# Side-chain swaps in a minibinder against RsfS

The target was the ribosomal silencing factor RsfS from Alphaproteobacteria: MPTSAEGASRGAPHHVDPAQESVGATTLLEIVQSSLEDSKAEDVVTIDLAGKTLIGDYMIVASGRSERHVGAIADNLAKHLKEAGITDVSVEGMPKCDWVLIDAGPVIVHLFQPEVREFYNLEKMWLADRPDSPQSA

The starting design was a 67-residue minibinder: SREARNRRIVRDGRRRYLRQLLEALEEVERLMREEGVPREEEQRIAAAAVRAILEATLRGIAEALAQ

Predicted complex (target, then binder):
């Protein structure tokens, strides 16, 4: 039987992964916005969720011209997020693409065809504030 | 860790909410098409359903975080 391991040194460096916490929601937001612009998403609206809900930091609502365009925007965004090292991403609503939802953690993206977007008007839900919301600087 | 647990609770709730939202959308559109509901009425019903699901989901997430 072998009697000892090769680990004579004081131990290997341990890895702490602070990158998830040091990547700010603003940096993630910029990645998402750039991807949507590259894919020619239309009517992109960004809603700051800070102080309104615990679900995320930003919500983006955007339009694609067709089911195919919505699907292409979503696909491109998922690829860009993966390239940026954002691994915890969920996509719902494919392959139908009437309404696609991308959960990138602090940033949530809703992609719609224009008629579907007007139907749900989710922007209105999130833009309604309570009177006790603090003023931001 | 507590922070990791909380992020997981929010993520899981968000993922469930988003799936339920899309499923409800499909069901509402199918029922409205079969019933022949005017477009404006269809829009109001769908928006109310979406709002109700969202509010219920946010409440559930907040309750889970408080535990």
């Amino acid at each position: 039987m072998p009697t000892s391991a090769e680990g004579a040194s004081r131990g290997a460096p341990h890895h702490v992964d602070p990158a998830q916490e040091s990547v700010g929601a603003t940096t993630l937001l910029e990645i998402v916005q750039s991807s949507l612009e590259d894919s020619k998403a239309e009517d992109v609206v960004t809603i700051d969720l800070a102080g309104k809900t615990l679900i995320g930091d930003y919500m983006i609502v955007a339009s694609g011209r067709s089911e195919r365009h919505v699907g292409a925007i979503a696909d491109n965004l998922a690829k860009h997020l993966k390239e940026a090292g954002i691994t915890d991403v969920s996509v719902e609503g494919m392959p139908k693409c009437d309404w696609v939802l991308i959960d990138a953690g602090p940033v949530i993206v809703h992609l719609f065809q224009p008629e579907v977007r007007e139907f749900y008007n989710l922007e209105k839900m999130w833009l309604a504030d309570r009177p006790d919301s603090p003023q931001s600087a | 860790s507590r922070e990791a647990r909380n992020r997981r609770i929010v993520r899981d709730g968000r993922r469930r909410y988003l799936r339920q939202l899309l499923e409800a959308l499909e069901e509402v559109e199918r029922l409205m098409r079969e019933e022949g509901v005017p477009r404006e009425e269809e829009q109001r019903i769908a928006a109310a359903a979406v709002r109700a699901i969202l509010e219920a989901t946010l409440r559930g997430i907040a309750e889970a975080l408080a535990q």

The site combined a hydrophobic strand surface (target W99, L101 and I108), nearby acidic residues (D88, E92, D98 and D103), a loop from K52 to I55, and a largely helical stretch from E118 to W126. The binder's first helix lay mainly across the strands, while its second met the helical stretch.

All structures and outcomes here come from computed predictions, not from binding measurements.

## Variant 1: R51->M

Binder R51, in the second helix, only grazed target M125. Swapping it for methionine was expected to make little difference. The new side chain found no lasting contact, so its hydrophobic surface apparently went unused. The starting design stayed in place.

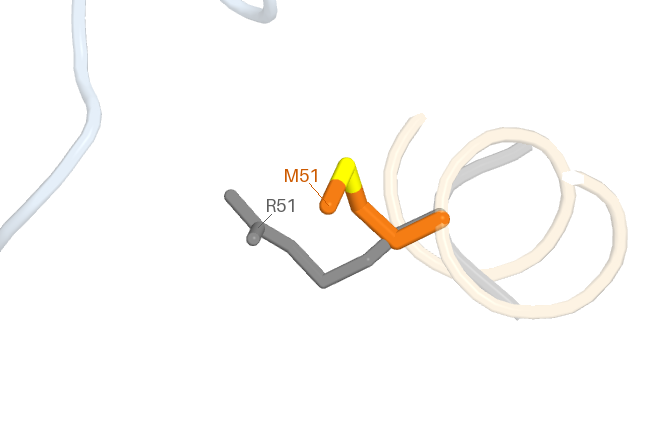
R51->M, with the old side chain gray and the new one orange; target residues, blue in other close-ups, are too distant to appear. Here and below, any dashes link polar atoms that lie close in one sampled model; the description keeps to bonds found in a majority of the models.

## Variant 2: R14->Q and E26->W

Both swaps fell in the first helix. Binder R14 formed a salt bridge with target D103, hydrogen-bonded to the I55 backbone and lay against G105 and I108, whereas binder E26 had no regular partner. The pair was expected to hurt and was dropped. The variant could not be placed reliably on the target. Losing arginine's charge and reach was a plausible cause, although the tryptophan may have contributed.

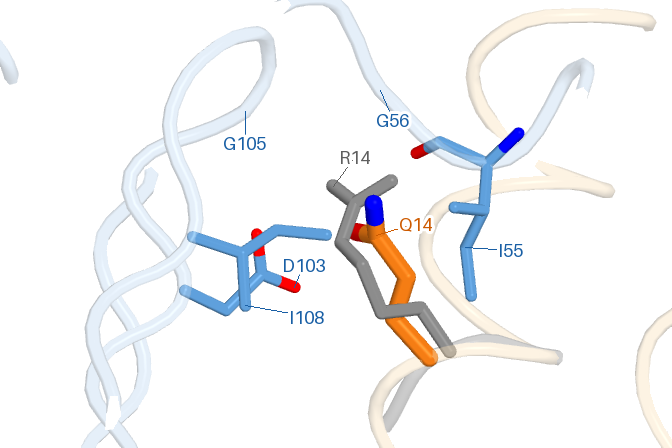
R14->Q laid onto the earlier pose, with target I55, D103, G105 and I108.

## Variant 3: R51->E

This swap reversed the charge of binder R51, at the fringe of target M125. It was expected to help, and the variant became the best design so far. Glutamate also only brushed M125, while binder R39 gained contact with target F119. The local contacts did not explain the improvement.

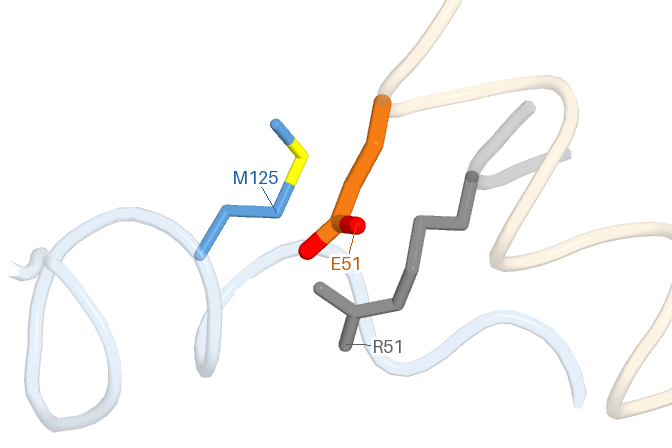
R51->E beside target M125.

## Variant 4: E3->A

Near the start of the first helix, binder E3 lightly touched target Q20. Trimming it to alanine was expected neither to help nor to hurt. A3 had no stable partner, suggesting that the original touch mattered little. The binder kept E3.

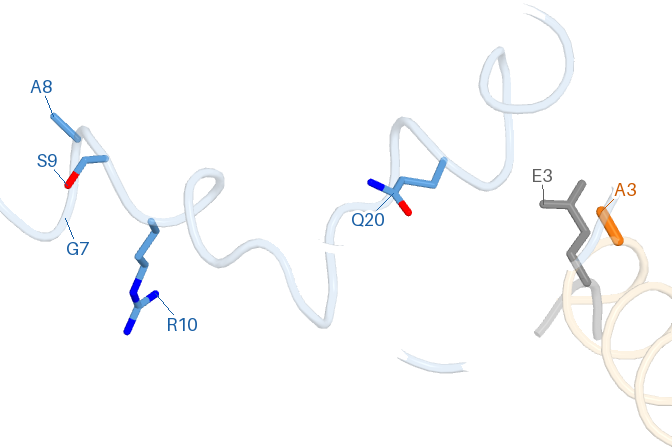
E3->A with target G7 to R10 and Q20.

## Variant 5: R15->Y and L18->V

In the first helix, binder R15 made salt bridges with target D88 and D103, hydrogen-bonded to the D88 backbone and touched S90. Binder L18 rested on target L101, D103 and I108. Replacing both was expected to hurt badly, and neither swap was kept. No dependable binding arrangement emerged. Tyrosine lacks the charge for those salt bridges, and valine is shorter than leucine and less suited to a helix, so either swap could have been responsible.

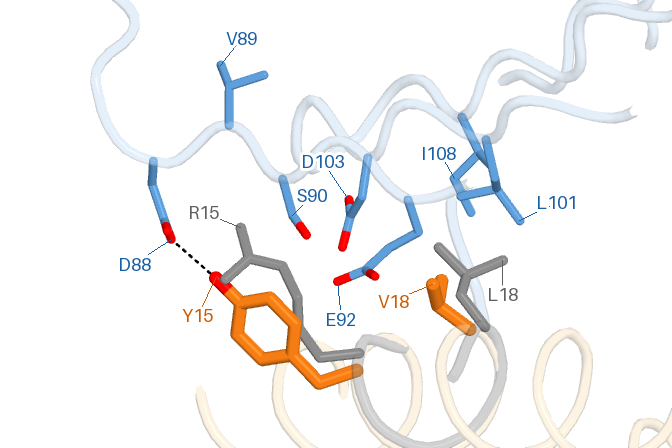
R15->Y and L18->V with target D88, S90, L101, D103 and I108.

## Variant 6: R7->F

Binder R7, early in the first helix, skimmed target A19. Phenylalanine was expected to leave binding much as it was, and was not adopted. Its ring lay along target H15, V16, D17 and P18, while binder R14 lost its hydrogen bond to the target I55 backbone. These changes may have offset each other, or contact with the target's N-terminal stretch may have been worth little.

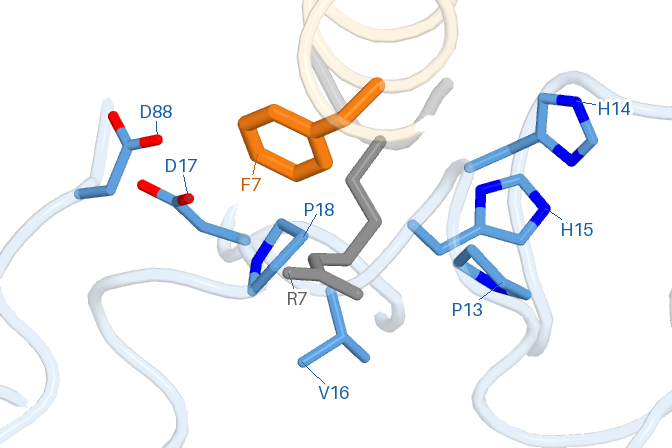
R7->F with target P13 to P18 and D88.

## Variant 7: Y17->R

Arginine replaced binder Y17, a first-helix residue that leaned on target I55. The swap was expected to hurt severely, so tyrosine stayed. The modelled binder no longer had a well-defined position. An aromatic ring probably covered the hydrophobic isoleucine in a way that a flexible, charged side chain could not.

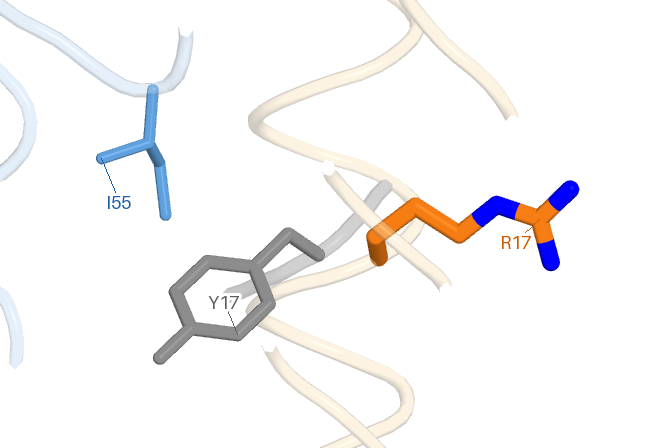
Y17->R beside target I55.

## Variant 8: L21->F and E42->V

Binder L21, in the first helix, sat against target W99, and binder E42, in the second, against target F119. Together the swaps were expected to hurt, and both were discarded.

F21 met target H110 and L122 instead of W99, while V42 still touched F119. Binder M32 also reached F119, but binder R14 lost its hydrogen bond to target I55, and binder A46 and V50 parted from target Y120 and L122, respectively. The larger ring may have shifted the binder, though its effect could not be separated from the valine's.

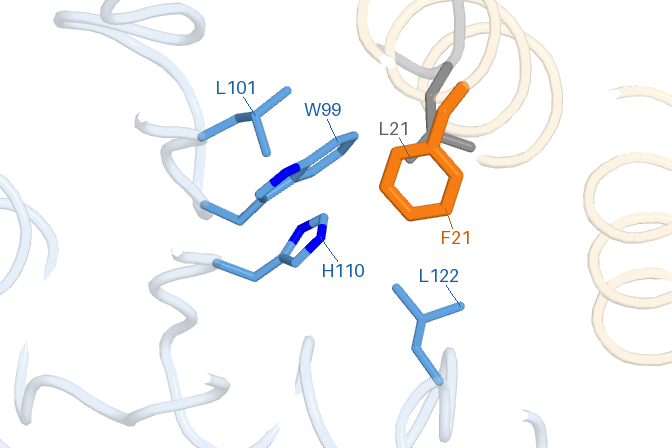
L21->F among target W99, L101, H110 and L122.

## Variant 9: I61->A

Late in the second helix, binder I61 made only glancing contact with target L54 and I55. Shortening it to alanine was expected to hurt greatly, and isoleucine was retained. The prediction gave no trustworthy placement. Such light contacts did not account for so large a loss; the isoleucine may have sheltered the target loop or supported the binder's own fold.

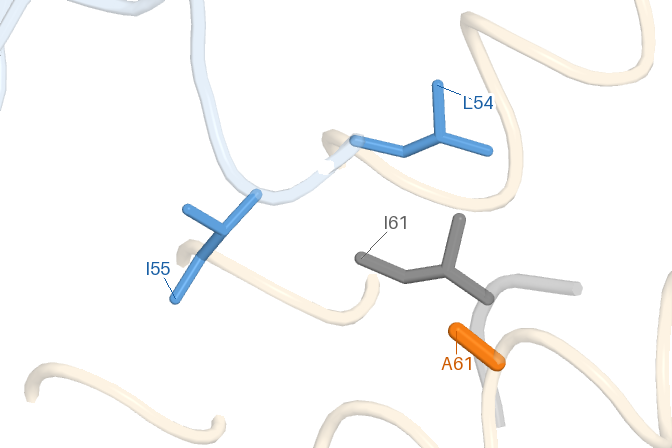
I61->A near target L54 and I55.

## Variant 10: Q43->W

Binder Q43, in the second helix, lay against target F119 and hydrogen-bonded to its backbone. Tryptophan here was expected to hurt and was not kept. It spread over target F119, Y120 and N121, but the hydrogen bond disappeared. Broader contact seemingly failed to repay the loss of a well-placed polar interaction.

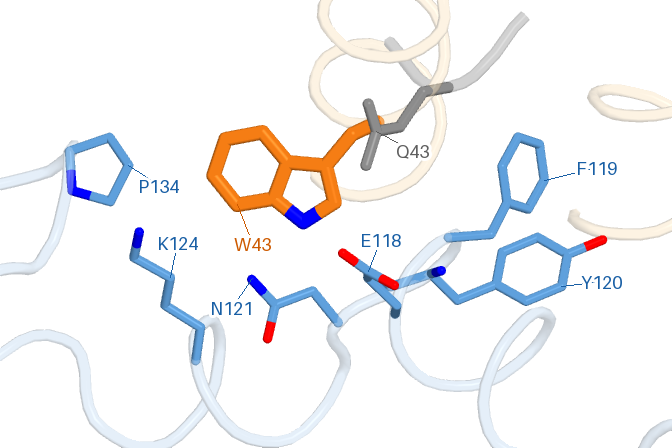
Q43->W with target E118, F119, Y120 and N121.

## Variant 11: L18->R

Binder L18, nestled against target L101, D103 and I108, was this time changed alone. Arginine was expected to hurt substantially, so leucine remained. No convincing complex was predicted. Although target D103 offered an opposite charge, the swap probably forced a long, charged group into a largely hydrophobic space.

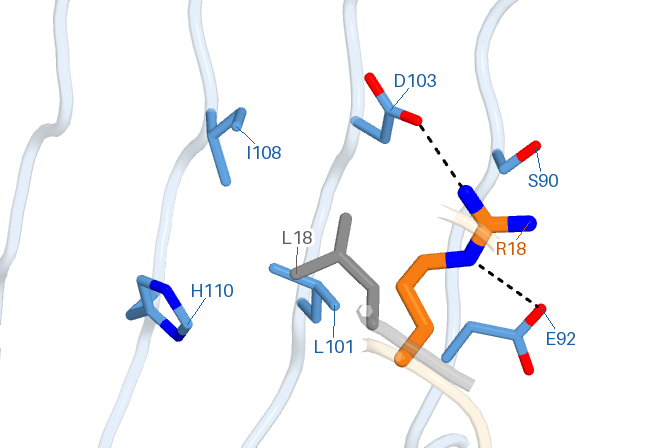
L18->R with target E92, L101, D103 and I108.

## Variant 12: L25->K

Binder L25, in the first helix, contacted the aromatic target residues W99 and Y120. Lysine in its place was expected to help a great deal, and this became the best design so far.

K25 preserved both contacts and added a salt bridge with target D98, despite the like charge of target K96 nearby. Binder L21, A46 and V50 gained contact with target L101, F119 and Y120, respectively, while binder R14 and V50 lost their packing against target I55 and L122. Lysine probably suited this spot because its hydrocarbon stem could stand in for leaucine's nonpolar surface while its charged tip reached the aspartate.

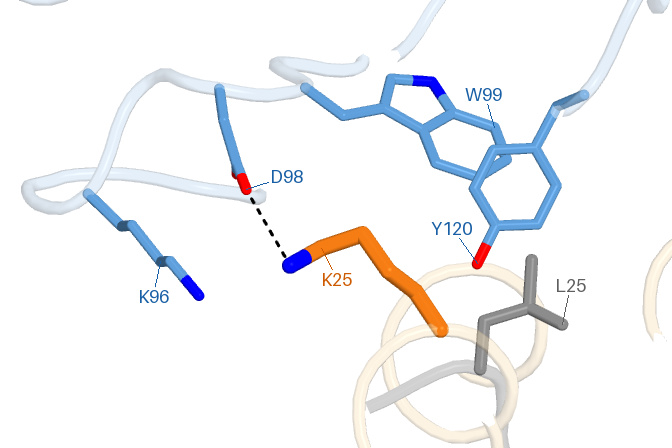
L25->K with target K96, D98, W99 and Y120.

## Variant 13: L58->D

In the second helix, binder L58 hovered at the edge of target T53, L54 and I55. The swap to aspartate was expected to help and was carried forward. D58 settled against target T53, hydrogen-bonding to it and to the backbone of target L54. Binder L54 gained contact with target I55, although binder L18, L22 and V50 gave up some packing. A short hydrogen-bond acceptor likely matched the loop's polar groups better than a loosely placed leucine.

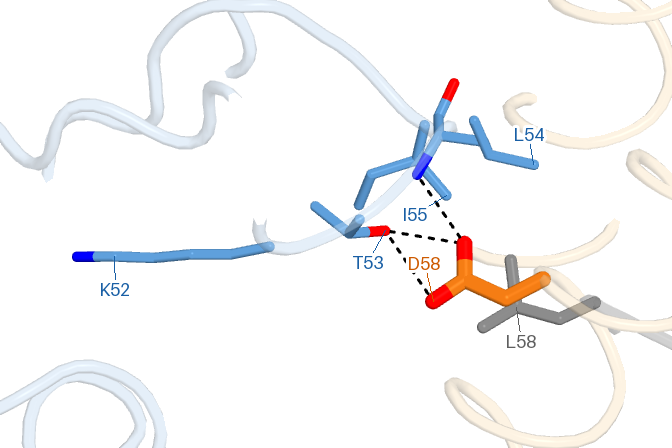
L58->D beside target K52, T53, L54 and I55.

## Variant 14: E42->G and V50->Q

These second-helix swaps replaced binder E42, which touched target F119, and binder V50, which touched target M125. The combination was expected to help, and both joined the best design so far.

G42 scarcely reached F119, but Q50 hydrogen-bonded to the target Y120 backbone and lay against L122. Binder K25 gained a backbone hydrogen bond with Y120, and binder R14 and L18 recovered their packing against target I55 and I108, while binder A46 left F119. Glutamine's hydrogen bond offered a plausible explanation, but neither swap was tried alone.

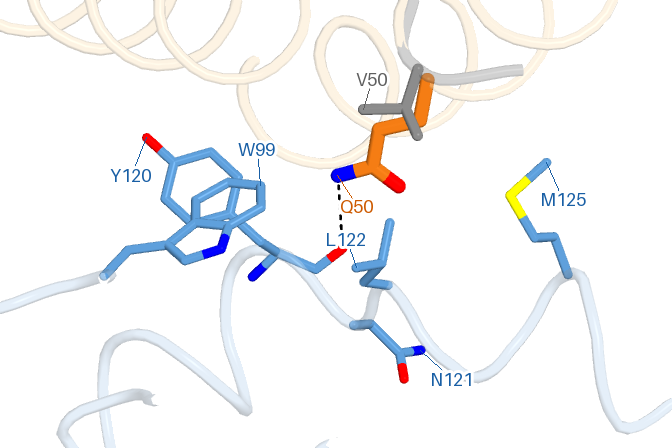
V50->Q with target W99, Y120, N121, L122 and M125.

## Variant 15: R14->H and Y17->H

By now binder R14 hydrogen-bonded to the backbones of target I55 and G105, touched I108 and made its salt bridge with D103. Binder Y17 still covered target I55. Histidine at both positions was expected to hurt, and the pair was set aside.

H14 kept the backbone bonds but lost I108 and traded the salt bridge for a hydrogen bond. H17 stayed on I55, and binder R11 added packing against target D88. Weaker charge pairing at 14, a smaller and more polar ring at 17, or both could explain the result.

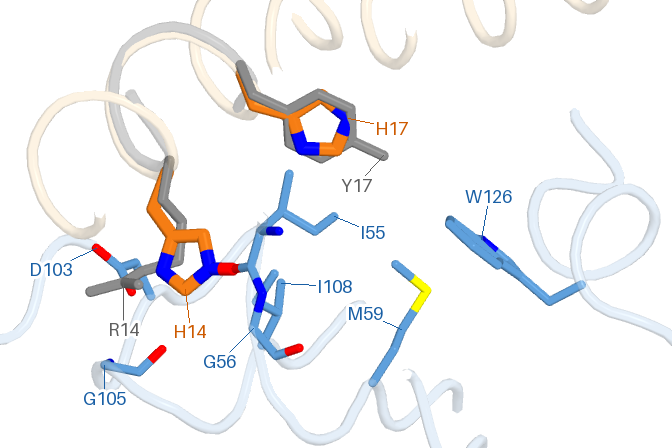
R14->H and Y17->H with target I55, D103, G105 and I108.

## Variant 16: R7->N

In the best design so far, binder R7 had no persistent target contact. Asparagine was expected to have little effect and was not taken up. It found no partner either, and binder R14 lost some packing against target I55. As with phenylalanine, the result suggested that position 7 lay outside the working interface.

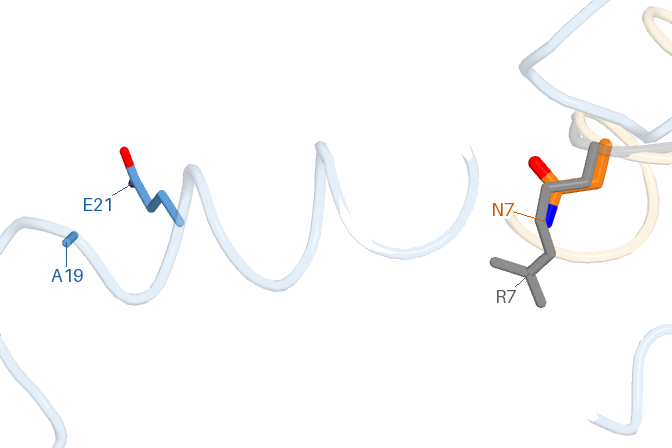
R7->N near target A19 and E21.

## Variant 17: L22->V

Binder L22, in the first helix, rested against target L101. No real change was expected from valine, so leucine stayed. V22 retained L101 and also touched target E92, while binder K25 and E29 lost hydrogen bonds with target Y120 and binder R14 lost packing against target I55. A smaller hydrophobic side chain appeared sufficient here.

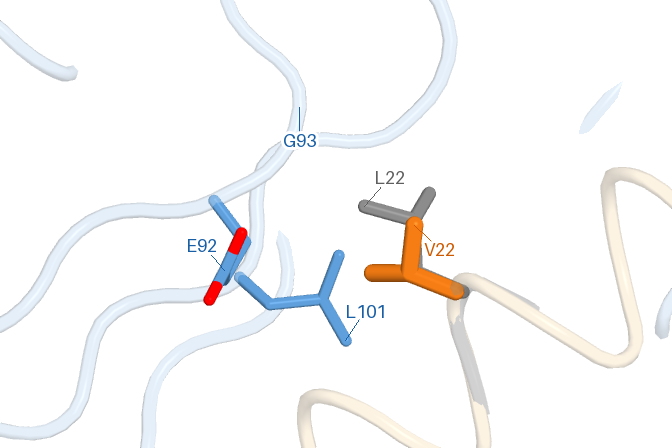
L22->V with target E92, G93 and L101.

## Variant 18: R11->N

Binder R11, in the first helix, formed a salt bridge with target D88. The swap to asparagine was expected to be roughly neutral and was not kept. N11 made no lasting contact, while binder R15 gained packing against target D103. The lost salt bridge may have been dispensable because R15 also paired with D88.

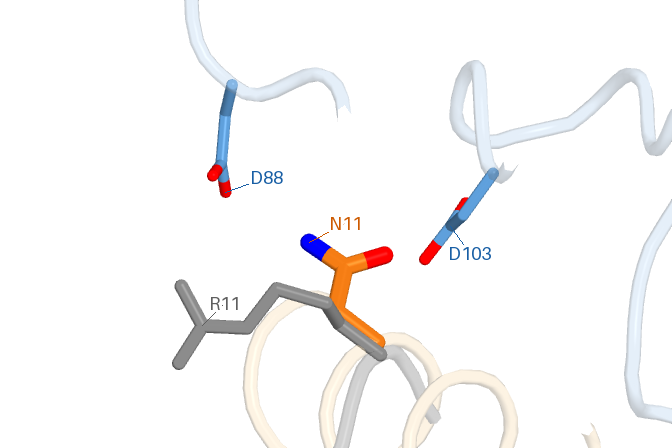
R11->N with target D88 and D103.

## Variant 19: E51->S

Binder E51 had come to rest against target M125. Serine was expected neither to help nor to hurt, and glutamate remained. S51 made only faint contact with M125. Negative charge therefore seemed unnecessary at this stage, yet simply removing arginine had not helped in the methionine variant. The preference at this position remained unexplained.

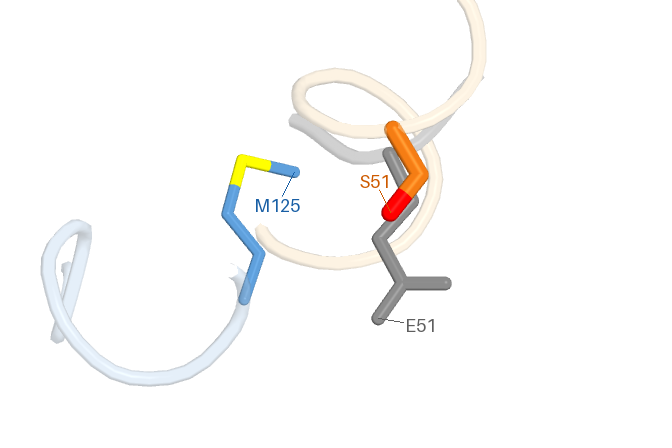
E51->S beside target M125.

## The resulting design

The best design overall was variant 14: SREARNRRIVRDGRRRYLRQLLEAKEEVERLMREEGVPREEGQRIAAAAQEAILEATDRGIAEALAQ

It carried L25->K, E42->G, V50->Q, R51->E and L58->D. Together these swaps were expected to help greatly relative to the start, and the interface was predicted with confidence.

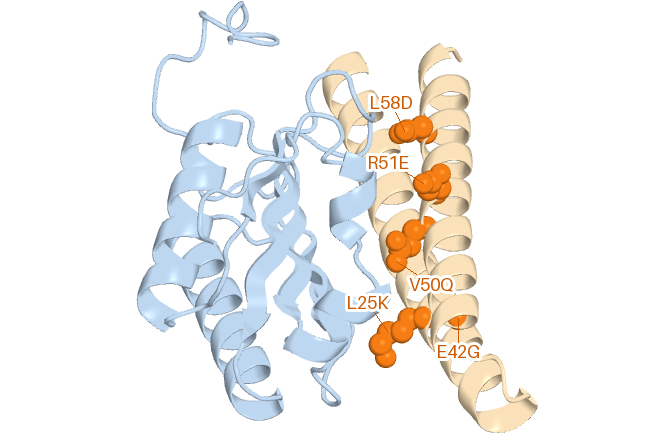
The whole final complex, with the target pale blue, the binder pale orange and the side chains that differ from the start as orange spheres.

## What RsfS wants from a binder

Along the first helix, the predictions favored positive charge beside hydrophobic packing: arginines at binder positions 14 and 15 facing target D103 and D88, tyrosine at 17 over target I55, and leucines at 18 and 21 on the strands. The evidence for 14, 15 and 21 came only from paired swaps. Lysine at 25 gave the largest predicted gain, lying against target W99 and Y120 while reaching D98.

Along the second helix, they favored polar side chains able to bond to the target backbone: glutamine at 43 for F119, aspartate at 58 for the T53 and L54 loop, and glutamine at 50 for Y120, the last tested only alongside glycine at 42. They also preferred isoleucine to alanine at 61, and glutamate to arginine at 51, where serine did about as well as glutamate.

Binder positions 3, 7, 11 and 22 tolerated the swaps tried. The predictions argued against arginine at 17 or 18, against trimming 61, and against giving up the hydrogen bond at 43 for aromatic bulk.